Client: The target is a putative cold-shock DNA-binding protein from Breoghania.

Target sequence: MENGNVKWFDPRKGFGFIEPDHGGSDVFVHMNAVKAAGLNLLKEGQVVFYELVHAGDRNEARDLAVV

Starting minibinder: SEEEEERRLARRIRRGLGRFVLILLRYRRKKKEEGEEEEEEEEEEEEEVTEAMIRRIKRTLRIIIRYFRERGHPYHELIRELEQLEDFAEELLQ

Predicted complex (target, then binder):
Amino acid sequence: MENGNVKWFDPRKGFGFIEPDHGGSDVFVHMNAVKAAGLNLLKEGQVVFYELVHAGDRNEARDLAVV
Amino acid sequence: SEEEEERRLARRIRRGLGRFVLILLRYRRKKKEEGEEEEEEEEEEEEEVTEAMIRRIKRTLRIIIRYFRERGHPYHELIRELEQLEDFAEELLQ
């Protein structure tokens, strides 16, 4: 399980990115994962705990816990 | 250093916990007023604190507590703070 902060999230586009605390590339997050966590959107700067999943050509955040 | 990163993470989490506290306190006030004043507040605020929001907060706290417990001892005080807030959320759901 990793942690980071929300870089940005666009509820109209249905996705956003998380900036990992350890550094490295931004992590994609889809609205589906946000809804599964019981939220409708993410706000810039929120702390997120997540599982990093390799889906196709990119790393994606799933199983979110947002503070 | 690792210690600085841990302190930074703890500060960010505590900042977010402040928002959780406000939500929980608002919900507690709502429950106290349930019998008489619900209609009085209805026209002033559209955003209502729901039981589902409290359950989300409780679940989120449990996940974070597990995360830090699995990482060990440097997070003892933070874990205690998270557990206290989880207990508060649980009391509100009873």

Consultant: All structures and binding effects here are predicted by computation, not measured.

Client: I'm curious whether the binder mutations I13T and L17K leave the target bound more firmly than the starting design does.

Consultant: No, far less firmly, by prediction. In the binder's first helix, I13 rests against the target's F49, whereas the smaller, polar threonine only grazes the target's V67. Lysine at 17 skims that valine just as leucine does. Losing a hydrophobic contact plausibly hurts, though the two mutations can't be separated. The starting design remains the current lead.

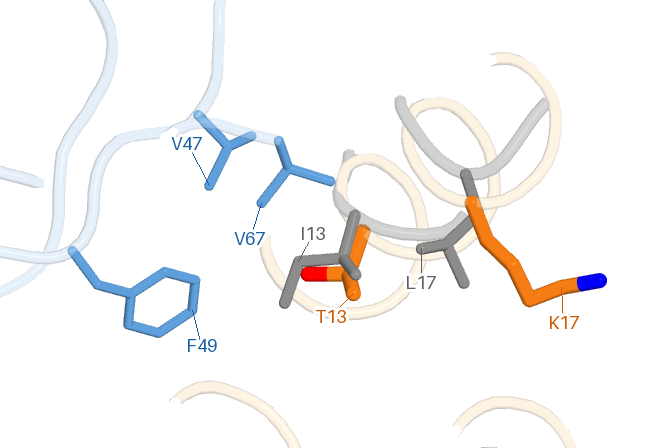
I13T and L17K near the target's V47, F49 and V67, with old side chains gray, new ones orange and target residues blue. In every panel, a dashed line is a polar contact in that particular model; the description keeps to bonds found in a majority of the models.

Client: Do E5R and G16S leave binding intact?

Consultant: Yes, and they improve it in the prediction. The binder's E5 has no steady partner, but arginine lies against the target's D21 and hydrogen-bonds to its H22. A positive charge should suit that acidic neighbor better. Serine at 16 settles against the target's V67, which glycine hardly reaches. Either may help, and both carry forward in the current lead.

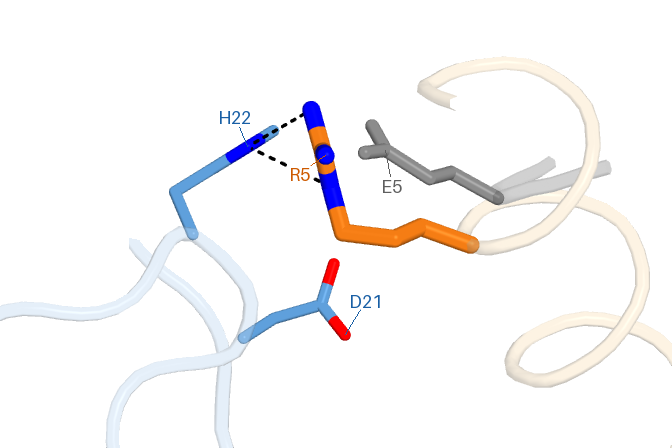
E5R beside the target's D21 and H22.

Client: Which direction does binding move with R5K, L9Y and T60Y?

Consultant: Sharply downward, as modelled. In the current lead, R5 meets the target's D21 and H22, L9 its V47, and T60, in the second helix, its A65 and V67. The mutant has no reliable placement on the target. The tyrosines may be too bulky, but no single cause is identifiable.

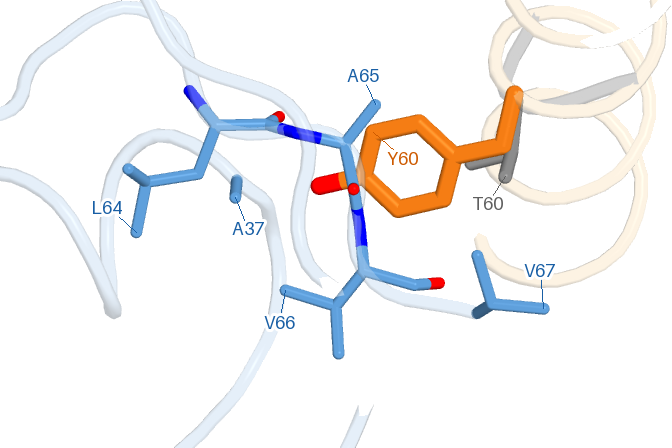
T60Y laid onto the earlier pose, near the target's A65, V66 and V67.

Client: Assuming a mutant with R59F and I64L were built, would it beat the current lead at binding?

Consultant: Probably not; they're predicted to be even. The binder's R59 trades a hydrogen bond to the backbone of the target's L64 for a phenylalanine contact with the target's A65. At binder position 64, leucine keeps isoleucine's hydrophobic contacts with the target's F49 and V67. Neither mutation is kept.

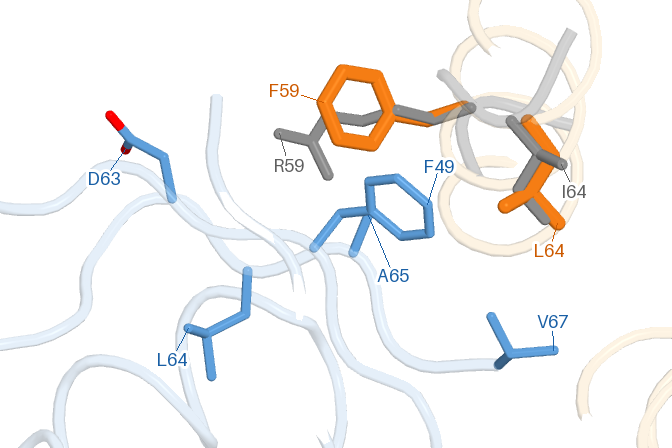
I64L and R59F with the target's F49, L64, A65 and V67.

Client: Do L9Y, I13W and F20E confer improved recognition of the target?

Consultant: No, predicted recognition worsens greatly. The binder's L9, I13 and F20 cover the target's V47, F49 and V67 respectively, and the mutant can't be positioned with any certainty. Crowding from two large rings, or a charge against a hydrophobic patch, could be responsible.

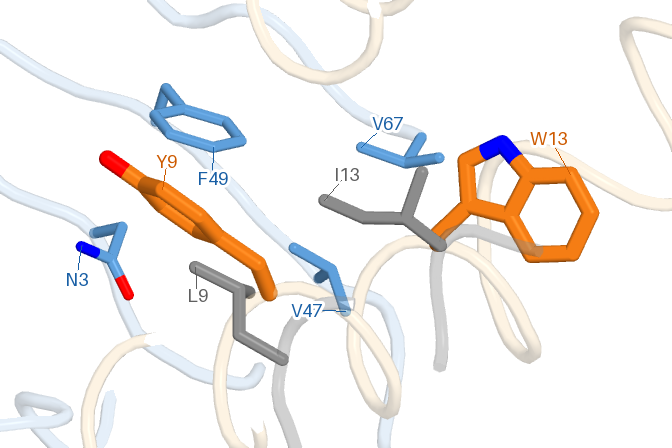
I13W and L9Y laid onto the earlier pose, near the target's N3, V47, F49 and V67.

Client: I'd appreciate your insight on whether I13L and I63W hold the target more firmly than the current lead does.

Consultant: No, the modelled hold is much looser. The binder's I13 and I63 both touch the target's F49, and I63 also meets its M1. No dependable arrangement emerges for the mutant. Tryptophan may not fit, although leucine's different branching could matter too.

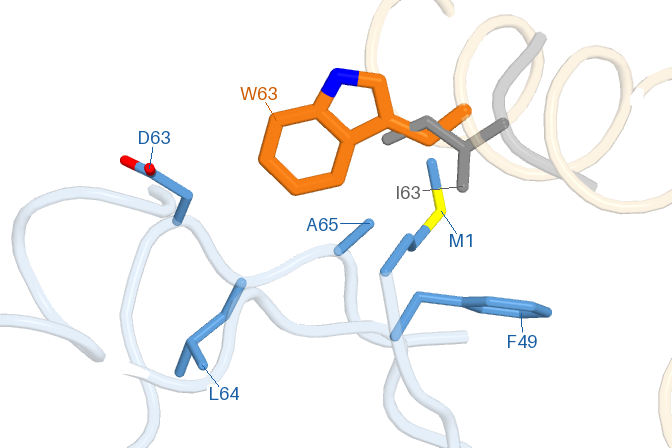
I63W near the target's M1, F49 and A65.

Client: Is binding left intact by R14M, S16Q and R71Q?

Consultant: Yes, and it's predicted to improve. Of the target's residues, the binder's S16 touches only V67. The longer glutamine keeps that contact, lies along Q46 and V47, and hydrogen-bonds to the backbone of G45 and V47. Its amide can both donate and accept hydrogen bonds, which suits an exposed strand backbone. Binder positions 14 and 71 make no steady contact before or after, so Q16 is the likeliest contributor, though it isn't isolated. All three join the current lead.

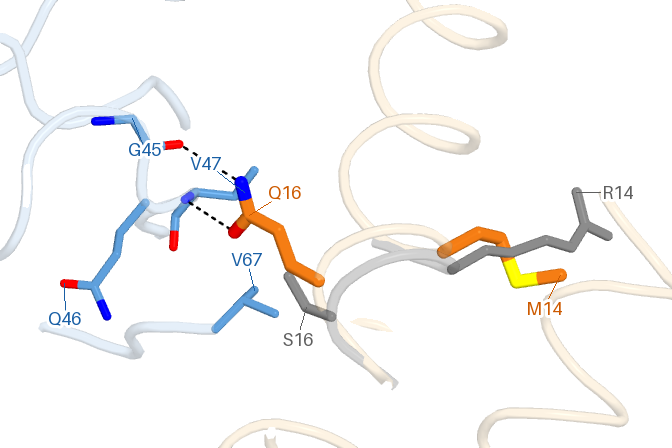
S16Q and R14M, shown with the target's G45, Q46, V47 and V67.

Client: Which way does binding go with Q16W and Y67S?

Consultant: Steeply downward, the prediction says. Tryptophan lacks the amide with which the binder's Q16 grips the target's backbone. Serine removes the ring of the binder's Y67, which leans on the target's F49 and hydrogen-bonds to its N3. Either loss might explain why the mutant finds no trustworthy position.

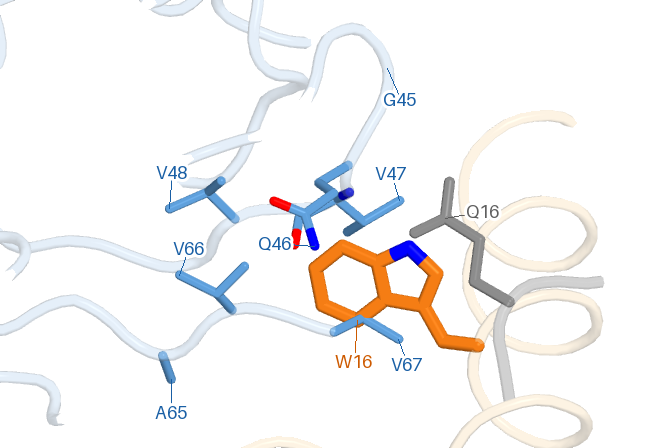
Q16W laid onto the earlier pose, near the target's G45, Q46, V47 and V67.

Client: If built, would a mutant with E45G and Y67F outbind the current lead?

Consultant: Probably not; expect a tie. Binder position 45 is in a loop with no steady target contact either way. Phenylalanine at 67 loses tyrosine's hydrogen bond to the target's N3 but stays against its F49, suggesting that the ring matters more than the hydroxyl. The current lead stands.

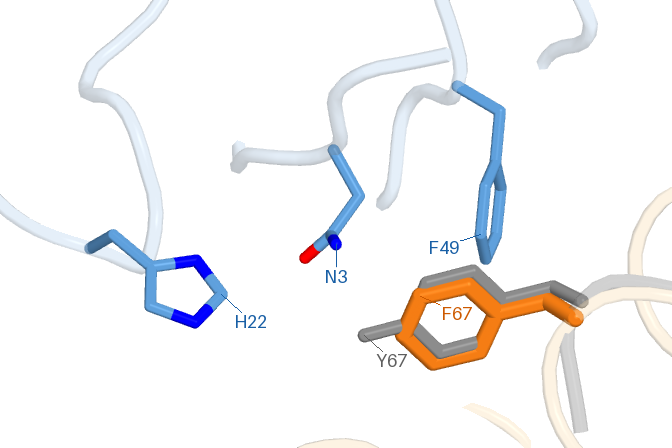
Y67F beside the target's N3, H22 and F49.

Client: Do F20M and R59F improve recognition?

Consultant: No, computed recognition is far poorer. Methionine at 20 still touches the target's V67, while phenylalanine at 59 gives up the backbone bond to the target's L64 and merely brushes that area. R59F appeared earlier in an evenly matched mutant, so suspicion falls on F20M. A flexible chain may cover the valine less well than a rigid ring.

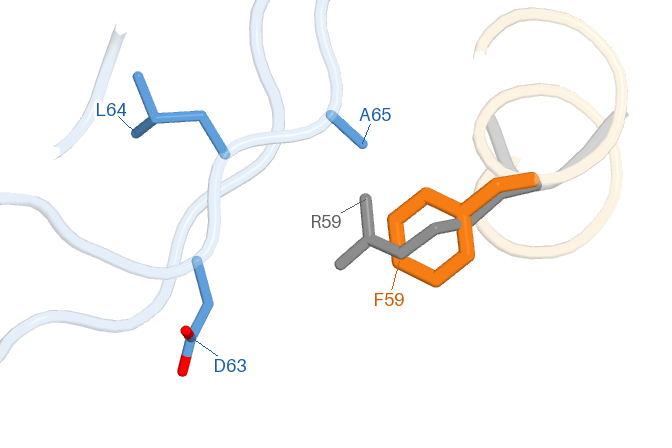
R59F near the target's D63, L64 and A65.

Client: I'm curious whether L9F, Q16N and L17Y give a firmer hold than the current lead has.

Consultant: No, a far weaker one is predicted. In the current lead, L9 touches the target's N3, Q16 bonds to its backbone, and L17 skims its V67. The mutant's placement is uncertain. Asparagine keeps the amide but may be too short, and either new ring could crowd the interface.

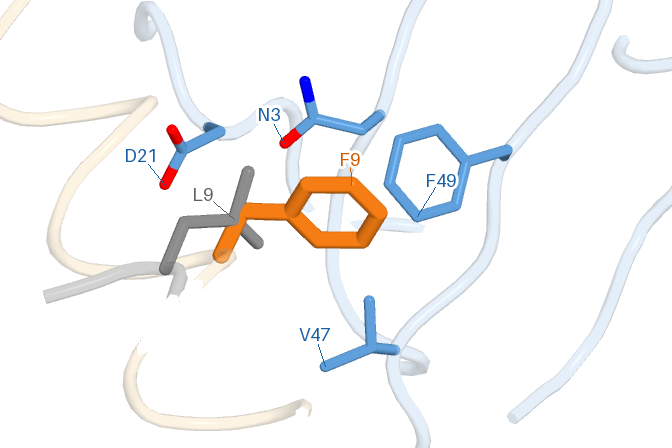
L9F laid onto the earlier pose, near the target's N3, D21, V47 and F49.

Client: Does binding stay intact with E46G and R59F?

Consultant: Yes, essentially untouched in the prediction. Binder loop position 46 has no steady partner before or after. Position 59 again loses its bond to the backbone of the target's L64, but the binder's R56 picks one up there, perhaps compensating. Neither mutation carries forward.

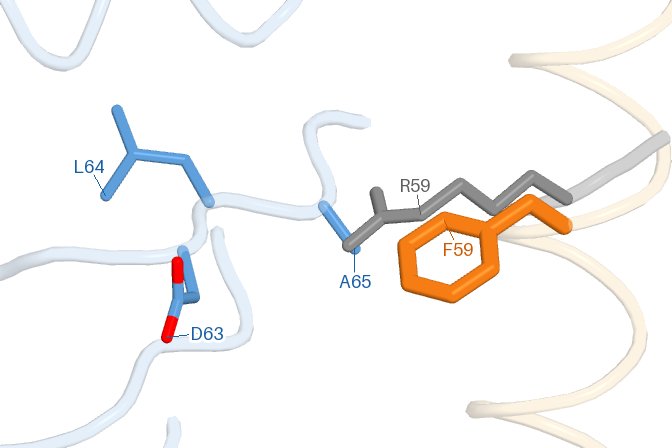
R59F beside the target's D63, L64 and A65.

Client: Where does binding move with I13V and E46G?

Consultant: Downward, by a wide computed margin. The binder's I13 spans the target's V47 and F49, while valine, one carbon smaller, reaches only F49. Position 46 still has no steady contact, and E46G was just tolerated, so I13V is the probable cause. This spot seems to need isoleucine's full reach.

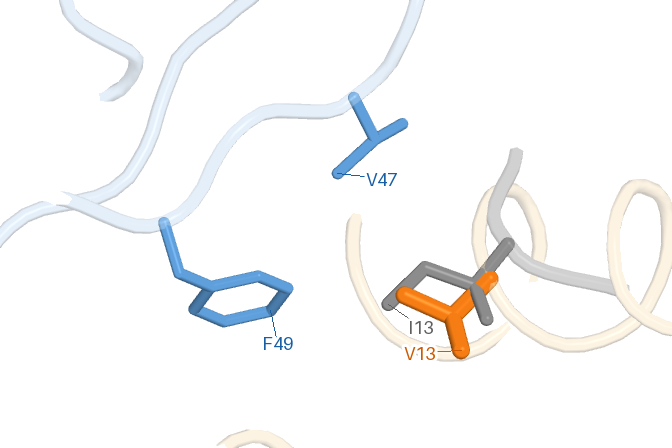
I13V next to the target's V47 and F49.

Client: Assuming we made F20W with R59N, would it beat the current lead?

Consultant: Probably not; it's predicted to fall far short. The binder sits differently, with tryptophan at 20 against the target's F49, where phenylalanine had been on its V67. Asparagine at 59 loses arginine's backbone bond and has no steady partner. The larger ring may not fit the original arrangement.

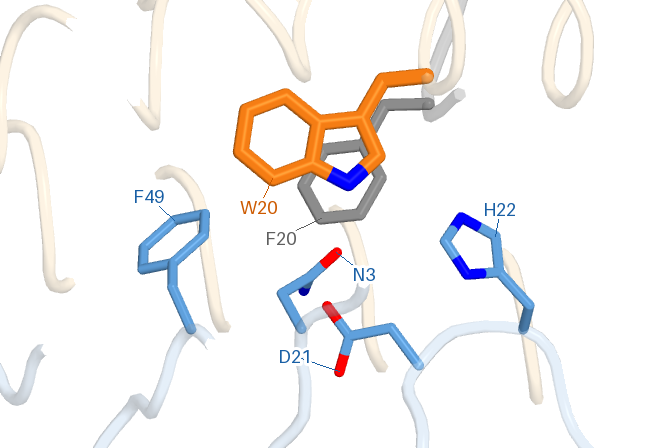
F20W with the old binder laid onto the new pose, near the target's N3, D21, H22 and F49.

Client: Is the target recognized better with E2Q, F20Y and R59K?

Consultant: No, much worse, as modelled. Glutamine at 2 loses glutamate's hydrogen bond to the target's H22, and lysine at 59 loses the bond to the target's L64. Tyrosine at 20 stays on the target's V67, but the binder's Q16 lets go of the target's G45 and Q46. These conservative swaps can't be blamed individually.

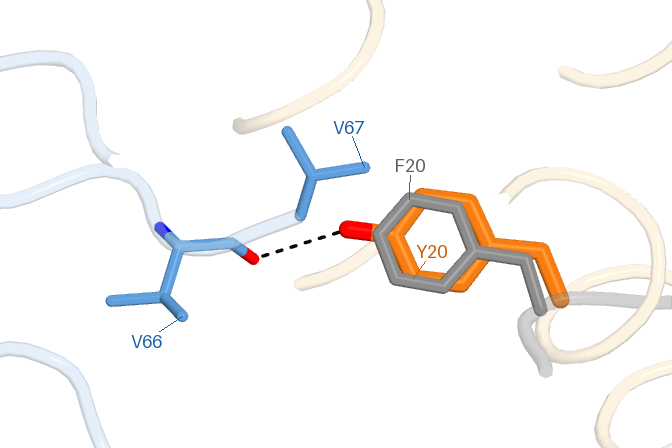
F20Y beside the target's V66 and V67.

Client: I'd value your view on whether I13V, F20Y and R59H bind the target more firmly than the current lead.

Consultant: No, far less firmly in the prediction. Valine at 13 again loses the target's V47, and tyrosine at 20 leaves the target's V67 and only grazes its V66. Histidine at 59 preserves the backbone bond to the target's L64, which points toward the two first-helix mutations.

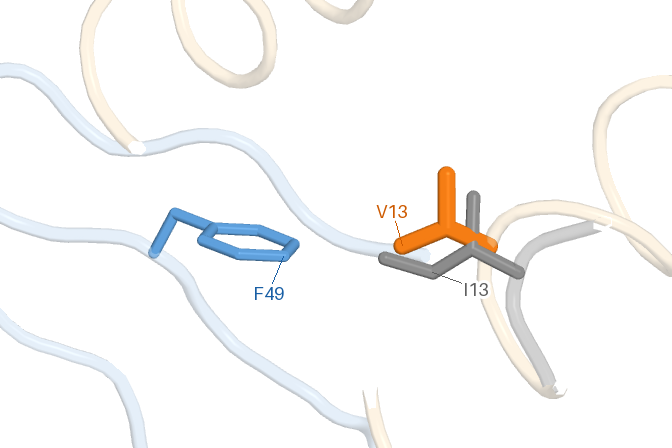
I13V with the old binder laid onto the new pose, near the target's F49.

Client: Do L9G, R59E and Y67Q leave binding intact?

Consultant: No, they're expected to impair it severely. They remove the side chains that meet the target's N3, L64 and F49, and no credible complex emerges. Glycine can also destabilize a helix, and glutamine offers no ring for the target's F49, but the contributions can't be separated.

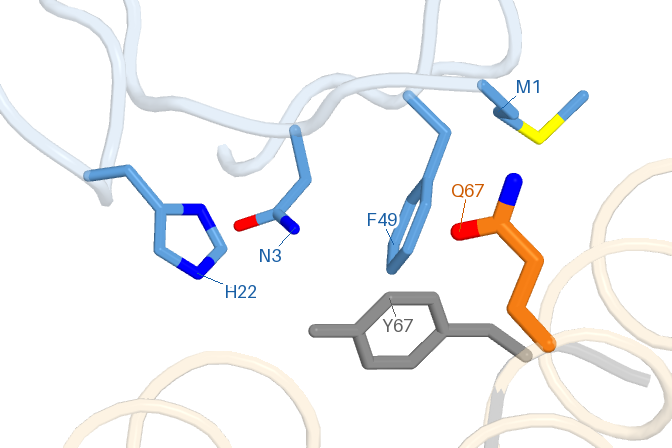
Y67Q laid onto the earlier pose, near the target's M1, N3, H22 and F49.

Client: Which direction does binding take with L17V and T60I?

Consultant: Far downward, by prediction. Valine at 17 loses leucine's faint contact with the target's V67. At 60, threonine rests on the target's A65, whereas isoleucine meets its V67. The binder's I13 also loses the target's V47, and Q16 its bond to the target's G45. Extra bulk at 60 may nudge the first helix out of place, though L17V could contribute.

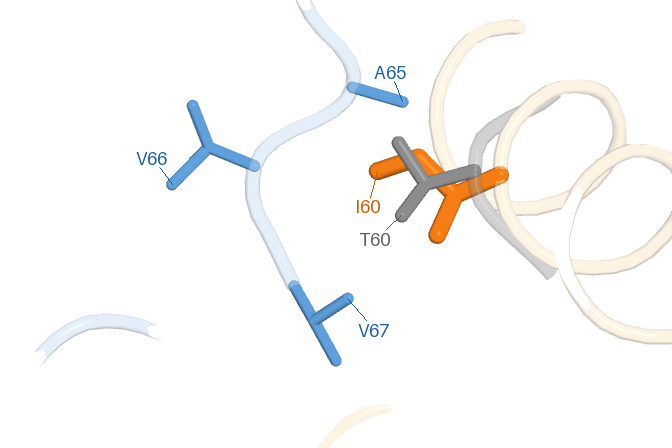
T60I near the target's A65, V66 and V67.

Client: Which design is best overall?

Consultant: The current lead, which differs from the start by E5R, R14M, G16Q and R71Q and is predicted to bind far better, with a confidently modelled interface.

Final sequence: SEEERERRLARRIMRQLGRFVLILLRYRRKKKEEGEEEEEEEEEEEEEVTEAMIRRIKRTLRIIIRYFREQGHPYHELIRELEQLEDFAEELLQ

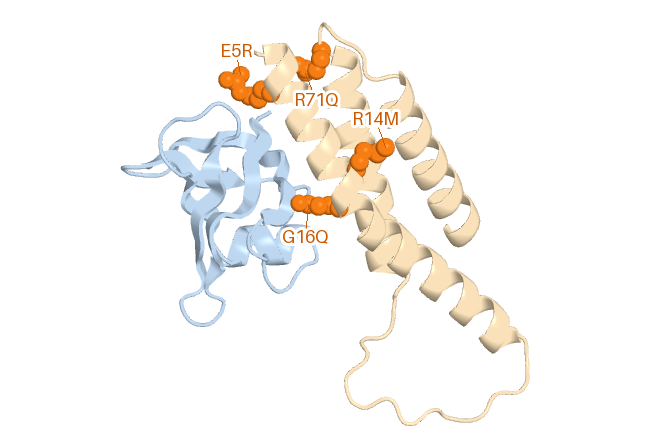
The final complex, with the target pale blue, the binder pale orange and side chains that differ from the start as orange spheres.

Client: So what does this target want from a binder?

Consultant: The predictions favor closely fitted hydrophobic side chains over the target's V47, F49, A65 and V67. On the binder, that means isoleucine at 13 and 63, phenylalanine at 20, isoleucine or leucine at 64, and tyrosine or phenylalanine at 67, with L9 and the small T60 retained. For polar contacts, they favor glutamine at 16, bonding to the backbone of the target's G45 and V47, and arginine at 5, beside the target's D21 and H22. Binder position 59 and loop positions 45 and 46 look more forgiving.

They disfavor shrinking binder position 13, replacing F20 or Q16, removing the ring at 67, and adding bulk at 9, 60 or 63. Most of those warnings come from combined mutations, so the case against any single one is an inference.